The target is a bacterial tail assembly chaperone.

Target sequence: MSDNHLTADELLAGAQARYAVTIPAEIVQPGQATATARELVVQLQPITIGTFQLIMRAAKQDSSLIPLLLIKEALVEPSLSLEQVKRMHLGMVDFLIAHIREISGMTEKKSH

Starting antibody Fv, numbered sequentially along each chain: VH: EVQLVQSGAEVKKPGASVKVSCKASGYTSATGYDYWVRQAPGQGLEWIGEIIPSFDIINFNEKFKSRATLTVDTSTSTAYLELSSLRSEDTAVYYCARGLYFAYWGQGTLVTVSS VL: DIQMTQSPSSLSASVGDRVTITCKASQNIDDSLAWFQQKPGKAPKGLIYSADMFFSGVPSRFSGSGSGTDFTLTISSLQPEDFATYYCQQSYNAPLTFGQGTKVEIK

Backbone model:
């Protein structure tokens, strides 16, 4: 009885965690002189298996949407619309995806 | 700097298979997008398919689906396209590209199919 | 399959000219359009993605516009290195498809 509820909470606890990620100045403003460039700190949350499945279904015909939807769902501060995420330069997309995959436990399968 | 180096030109007979390699050096994109495109002599670009190990996705242009195989060896940062049952109309330069929206391209591999 | 039709198929222009290339999709593709430059014997090089976003290192004389079915690549002041073939490409639905190309030649 007592273990059933706590077990569910334990299994789900990581999915609600927030992870502060520091974005280096050169990624925030590529090619900018560094005197005024600043790091940006964002808050990410892990992607759940249920959210991942929804993203995969939404992107069935357009695989390029997958990283954008992952960022939209994982980036909790600042919160961005899909249209805003589409305006990110590719270096920022790549940086955020690397961290989202890490915190979501998706970092492997090197043999593909 | 990211560079994609493809295997050398190939001459094949109809009915044979070819396997083109594409090795990345330098930084590799965390999204892990690998695309394959071909260009017949004097013609435009034709998408063959994509393999995206980060998301366990392999998609093909239906035209090639029965004859094409895409694989990646992550230990060597090398992607492969294998095309079987070759015909003369498969004569083309085959390109690999990597990164979201075809950000980086290999130099191309000429495959000539003739009797 | 989504057909991408470019206009013109070729054009002649002088250094300094403003060049406009159009690309028409057979159905709505939102803003899922890229532009590539290809010189003879070379691999394509990305210019524009998502209709109007720049790839790294692309000169500001290039610009993209459009949404839905009608898209435009503009070169505001043509330079000697811009003589090439240009391709549009949609990523809205698989199979990903390219336009037939527009060859920009020296007048």
């Amino acid at each position: 009885m007592s273990d059933n509820h706590l077990t569910a909470d334990e299994l789900l606890a990581g999915a609600q965690a927030r992870y502060a990620v520091t974005i280096p100045a050169e990624i925030v403003q590529p090619g900018q002189a560094t005197a005024t460039a600043r790091e940006l700190v964002v808050q990410l949350q892990p992607i759940t298996i249920g959210t991942f499945q929804l993203i995969m279904r939404a992107a069935k015909q357009d695989s390029s949407l997958i990283p954008l939807l992952l960022i939209k769902e994982a980036l909790v501060e600042p919160s961005l619309s899909l249209e805003q995420v589409k305006r990110m330069h590719l270096g920022m997309v790549d940086f955020l995806i690397a961290h989202i995959r890490e915190i979501s436990g998706m970092t492997e399968k090197k043999s593909h | 700097e990211v560079q994609l180096v493809q295997s050398g030109a190939e001459v094949k007979k109809p009915g044979a298979s070819v396997k083109v390699s594409c090795k990345a050096s330098g930084y590799t994109s965390a999204t892990g997008y690998d695309y394959w495109v071909r260009q017949a002599p004097g013609q435009g670009l034709e998408w063959i398919g994509e393999i995206i190990p980060s998301f366990d996705i392999i998609n093909f242009n239906e035209k090639f689906k029965s004859r094409a195989t895409l694989t990646v060896d992550t230990s060597t940062s090398t992607a492969y396209l294998e095309l079987s049952s070759l015909r003369s109309e498969d004569t083309a330069v085959y390109y690999c590209a990597r990164g979201l929206y075809f950000a980086y391209w290999g130099q191309g591999t000429l495959v000539t199919v003739s009797s | 399959d989504i057909q991408m039709t470019q206009s013109p198929s070729s054009l002649s222009a002088s250094v300094g000219d403003r060049v406009t290339i159009t690309c028409k999709a057979s159905q709505n593709i939102d803003d899922s359009l890229a532009w590539f430059q290809q010189k003879p014997g070379k691999a394509p090089k990305g210019l524009i993605y998502s209709a109007d976003m720049f790839f790294s290192g692309v000169p500001s004389r290039f610009s993209g516009s459009g949404s839905g079915t009608d898209f435009t690549l503009t070169i505001s002041s043509l330079q000697p290195e811009d003589f090439a073939t240009y391709y549009c490409q949609q990523s809205y639905n698989a199979p990903l498809t390219f336009g037939q190309g527009t060859k920009v030649e020296i007048k």

All structures and binding effects here are computed, and only experiments could confirm them.

The first variant is light Y49E. Light Tyr49, a framework residue, lies against target Leu90 and hydrogen-bonds to the backbone of target Met88. The swap is predicted to weaken binding sharply, and no reliable complex emerges. A charged glutamate is probably a poor cover for leucine.

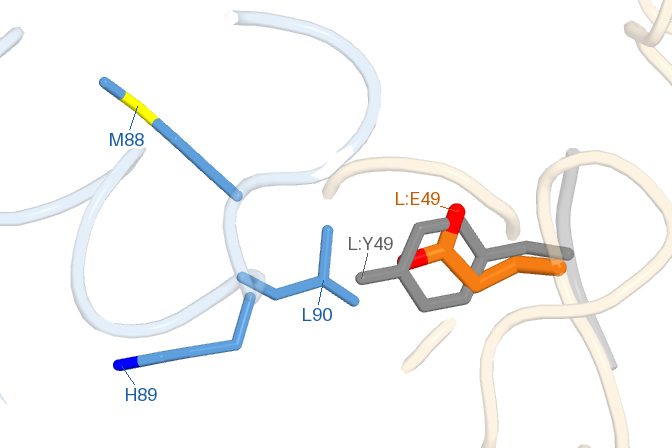
Light Y49E, overlaid on the parent's pose near target Met88, His89 and Leu90, with the old side chain gray, the new one orange and the target blue. The close-ups each come from a single predicted structure, whose polar contacts are dashed; the text goes by what most predictions agree on, which may be fewer bonds.

Heavy F55N replaces a CDR-H2 ring that rests on target Phe52, Ile66 and Leu70. It scores far below the parent. With no dependable pose to inspect, the likely explanation is that a small polar amide cannot fill this hydrophobic patch.

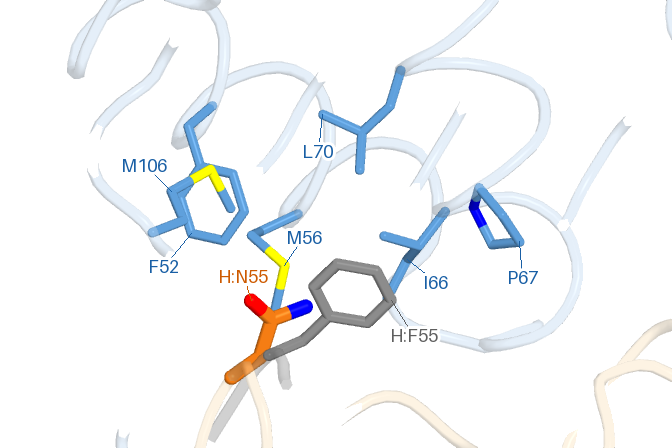
Heavy F55N on the parent's pose, with target Phe52, Met56, Ile66, Leu70 and neighbors.

Next door, heavy D56N removes the charge from an aspartate that has no stable target contact. The ranking hardly moves. Asparagine finds no partner either, so the charge seems to matter little.

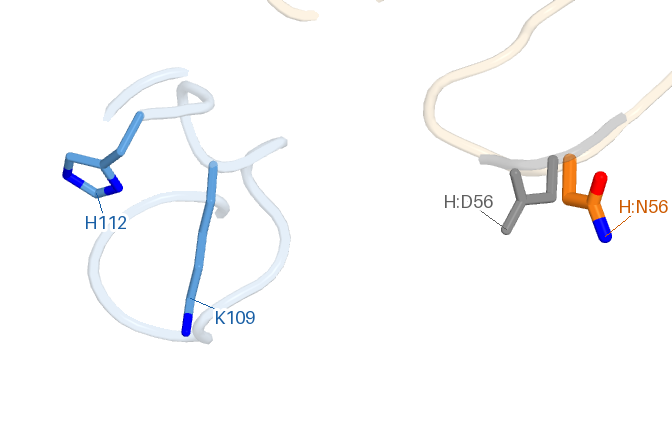
Heavy D56N with target Lys109 and His112.

In CDR-H3, heavy Y101N changes a tyrosine that sits against target Ser64 and Leu90. This is expected to hurt badly, and the binding mode becomes uncertain. Asparagine can still hydrogen-bond, but presumably lacks the broad face needed to cover the leucine.

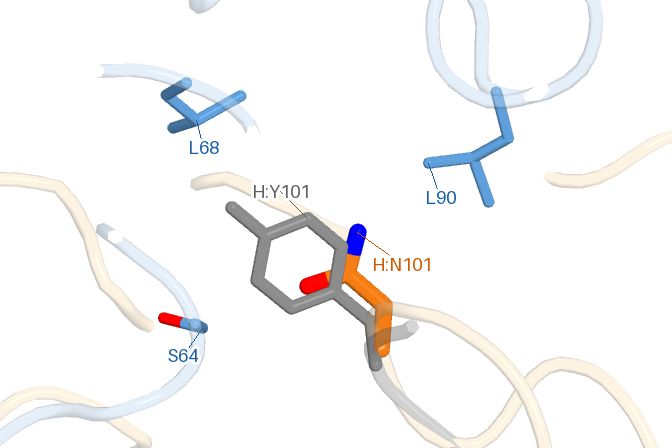
Heavy Y101N on the parent's pose, with target Ser64, Leu68 and Leu90.

Heavy I57P alters the CDR-H2 isoleucine that touches target Met56. The variant ranks much lower and cannot be placed with confidence. Proline has less reach and restricts the backbone, which may disturb the loop carrying heavy Phe55.

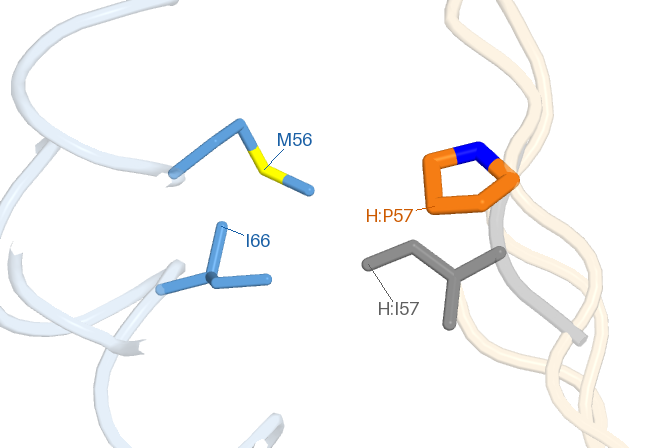
Heavy I57P with target Met56 and Ile66.

Heavy I57F puts an aromatic ring in place of that same isoleucine beside target Met56. It is predicted to strengthen binding and becomes the parent. The ring keeps the methionine contact and adds target Ser63 and Ile66, while heavy Phe55 now meets target Met56 too. The two rings probably cover this largely hydrophobic helical surface more completely.

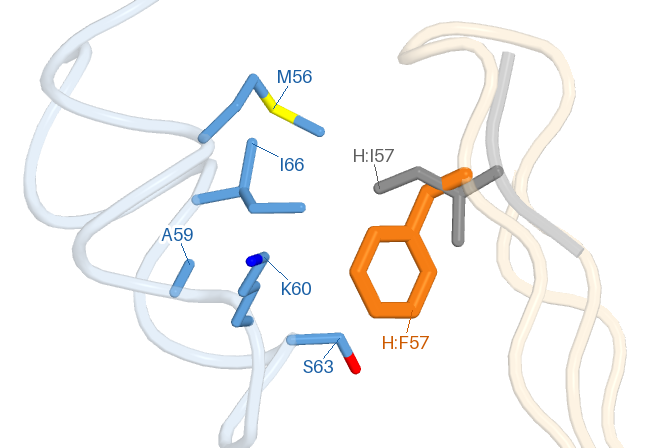
Heavy I57F with target Met56, Ala59, Lys60, Ser63 and Ile66.

Light L96P changes a CDR-L3 leucine that makes no persistent contact with the target. The variant scores above the parent and is carried forward alongside heavy Phe57. Proline also stays off the target, but nearby light Ala94 now nestles against target Gln61. The effect may be indirect, with proline holding the loop in a useful shape.

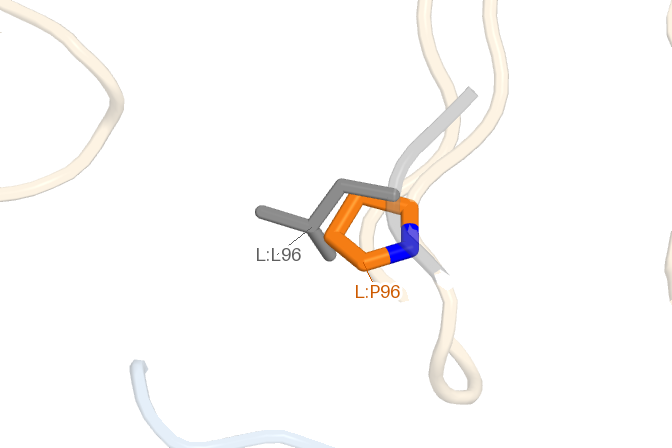
Light L96P, with no target residue close enough to draw.

Heavy L100P substitutes the CDR-H3 leucine lying on target Ser64 and Pro67. Predicted binding weakens greatly, leaving no trustworthy pose. Proline may both spoil the leucine's fit and bend a loop that contacts the target directly.

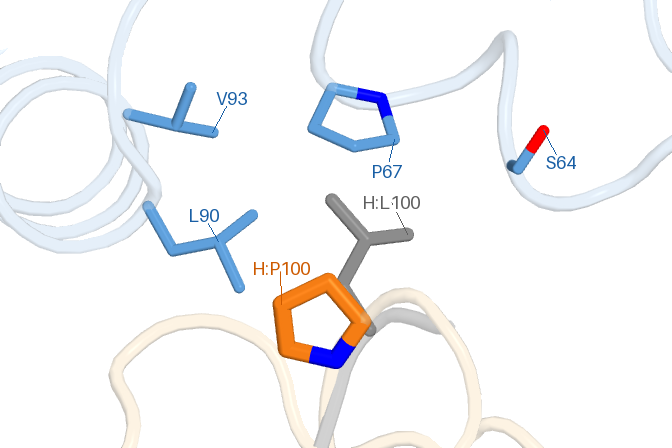
Heavy L100P on the parent's pose, with target Ser64, Pro67, Leu90 and Val93.

Heavy P53Y introduces a large side chain at a CDR-H2 position with no lasting target contact. It scores about level with the parent and is not kept. The tyrosine reaches target Glu108, and heavy Phe55 gains target Arg101. Contacts with such flexible, charged side chains may be worth little.

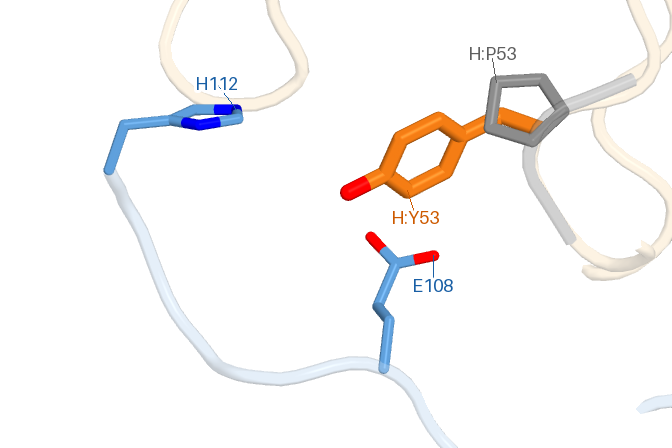
Heavy P53Y with target Glu108 and His112.

Heavy F55L exchanges the ring, now resting on target Met56, Ile66, Leu70 and Met106, for a branched aliphatic group. A large loss of binding is predicted, with no well-defined complex. Taken with the asparagine result, this suggests that hydrophobicity alone is insufficient and that the ring's size and flat shape matter.

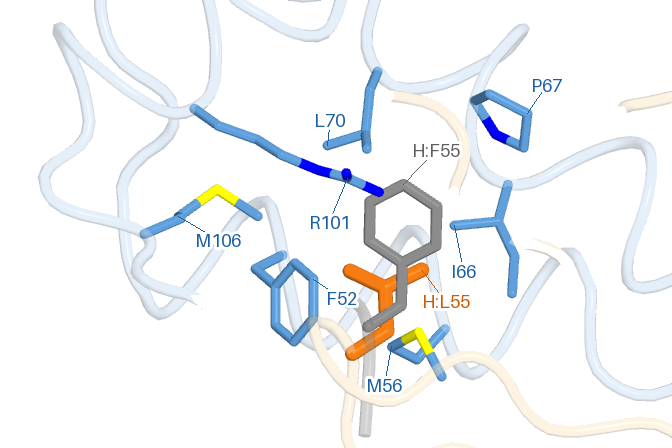
Heavy F55L with target Phe52, Met56, Ile66, Leu70, Met106 and neighbors.

Heavy L100F enlarges the leucine that meets target Ser64 and Pro67. The variant ranks lower than the parent. Phenylalanine keeps both contacts and adds target Leu68, Leu90 and Val93, but the rest of the interface shifts. Heavy Phe55 trades target Met106 for Arg101, heavy Phe57 trades target Met56 for Ala59 and Lys60, and light Ala94 loses its packing against target Gln61. The extra bulk probably nudges the antibody out of a better fit, so a local gain costs more elsewhere.

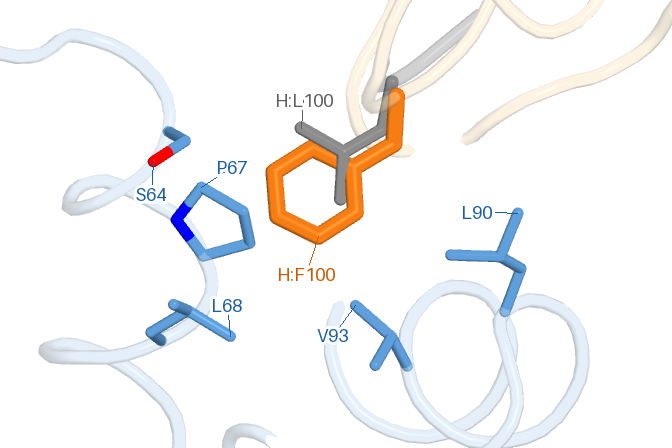
Heavy L100F with target Ser64, Pro67, Leu68, Leu90 and Val93.

Heavy I52V trims a CDR-H2 residue that only grazes target Ser63. Predicted binding is essentially unchanged, and the parent stays. Valine loses the light touch, while heavy Phe55 picks up target Pro67. The missing carbon apparently contributes little.

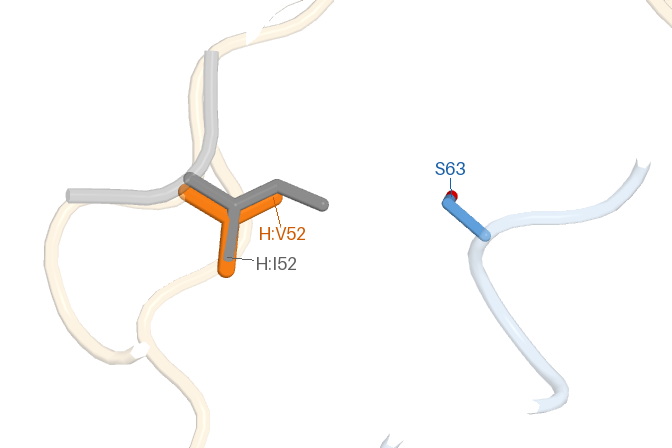
Heavy I52V with target Ser63.

In CDR-L2, light S50G removes a side chain that just brushes target Arg87. The swap is expected neither to help nor to hurt, and is not adopted. Glycine makes no regular contact, suggesting that the serine's is dispensable.

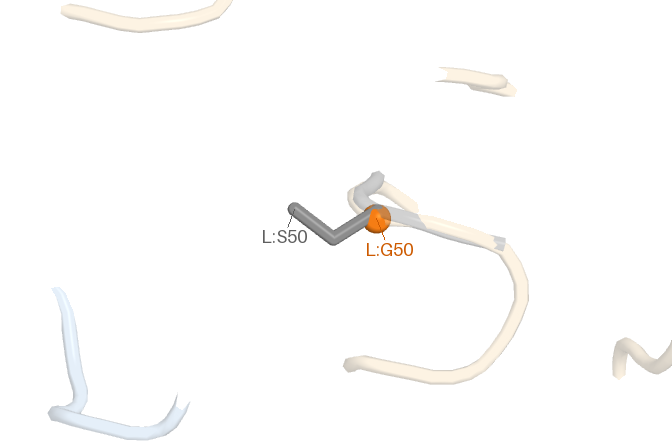
Light S50G, with no target residue within drawing range.

Heavy D56N is now tested on the current parent, where the aspartate still lacks a stable target partner. Again the two rank about equally. Asparagine remains unengaged, consistent with a position that adds little to the interface.

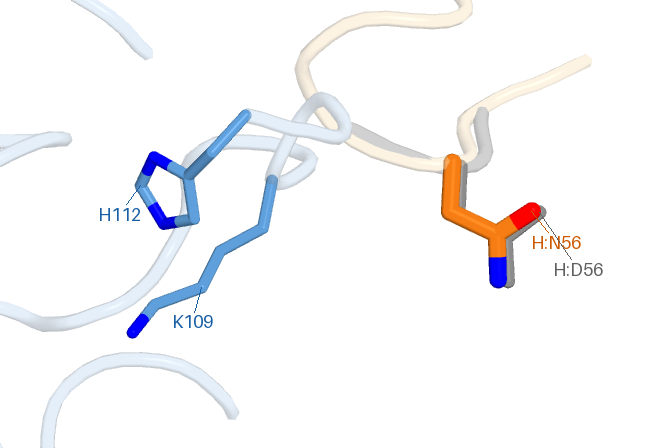
Heavy D56N in the current parent, with target Lys109 and His112.

Heavy D56G deletes that unengaged side chain altogether. The predicted effect is negligible, so aspartate stays. Glycine makes no sustained contact, though heavy Phe57 gains target Lys60. The position appears tolerant despite lying between two important rings.

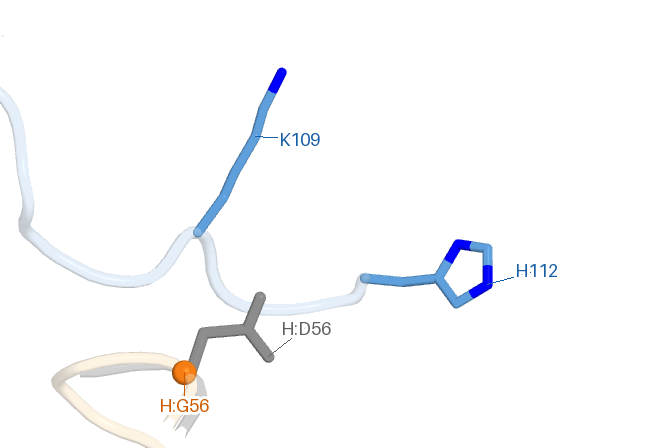
Heavy D56G with target Lys109 and His112.

Heavy Y101F takes the hydroxyl off the tyrosine against target Ser64 and Leu90. This variant scores on a par with the parent and does not replace it. Phenylalanine keeps both contacts. Set beside the asparagine result, this points to the ring as the useful part of the tyrosine.

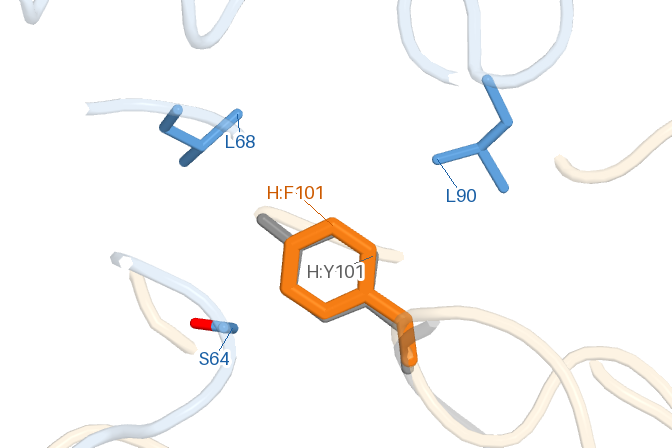
Heavy Y101F with target Ser64, Leu68 and Leu90.

The best design overall carries heavy I57F and light L96P. It ranks far above the start, and its modelled interface has moderate confidence.

Best design: VH: EVQLVQSGAEVKKPGASVKVSCKASGYTSATGYDYWVRQAPGQGLEWIGEIIPSFDFINFNEKFKSRATLTVDTSTSTAYLELSSLRSEDTAVYYCARGLYFAYWGQGTLVTVSS VL: DIQMTQSPSSLSASVGDRVTITCKASQNIDDSLAWFQQKPGKAPKGLIYSADMFFSGVPSRFSGSGSGTDFTLTISSLQPEDFATYYCQQSYNAPPTFGQGTKVEIK

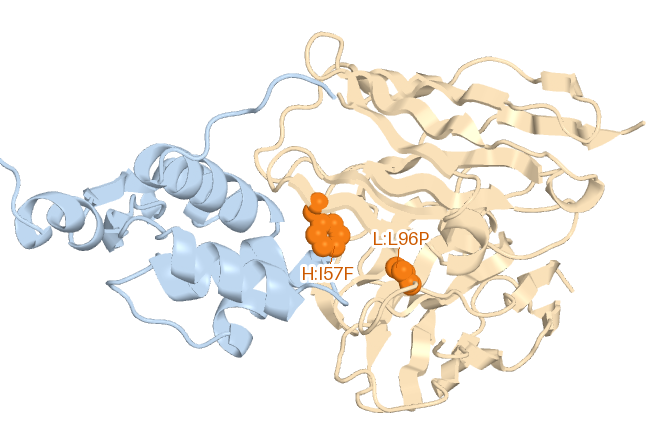
The final complex, with the target pale blue, the antibody pale orange, and the heavy I57F and light L96P side chains as orange spheres.

For this target, the predictions favor aromatic cover over two hydrophobic areas. Around target Met56, Ile66 and Leu70, they favor phenylalanine at both heavy 55 and heavy 57. At target Leu90, they favor tyrosine at light 49 and either tyrosine or phenylalanine at heavy 101. Heavy 100, against target Ser64 and Pro67, does best with the medium-sized leucine, and proline is preferred at light 96, possibly for loop shape.

Polar contacts surround this core in the model, though no swap tests them directly. Heavy Ser29 hydrogen-bonds to target Asp94, and heavy Tyr33 and Glu50 to target Ser63. Light Asp31 and Asp52 form salt bridges with target Lys86 and Arg87, respectively.

The predictions argue against small polar or charged replacements for the contacting rings, leucine at heavy 55, proline at heavy 57 or 100, and extra bulk at heavy 100. The swaps tried at heavy 52, 53 and 56 and light 50 make little computed difference.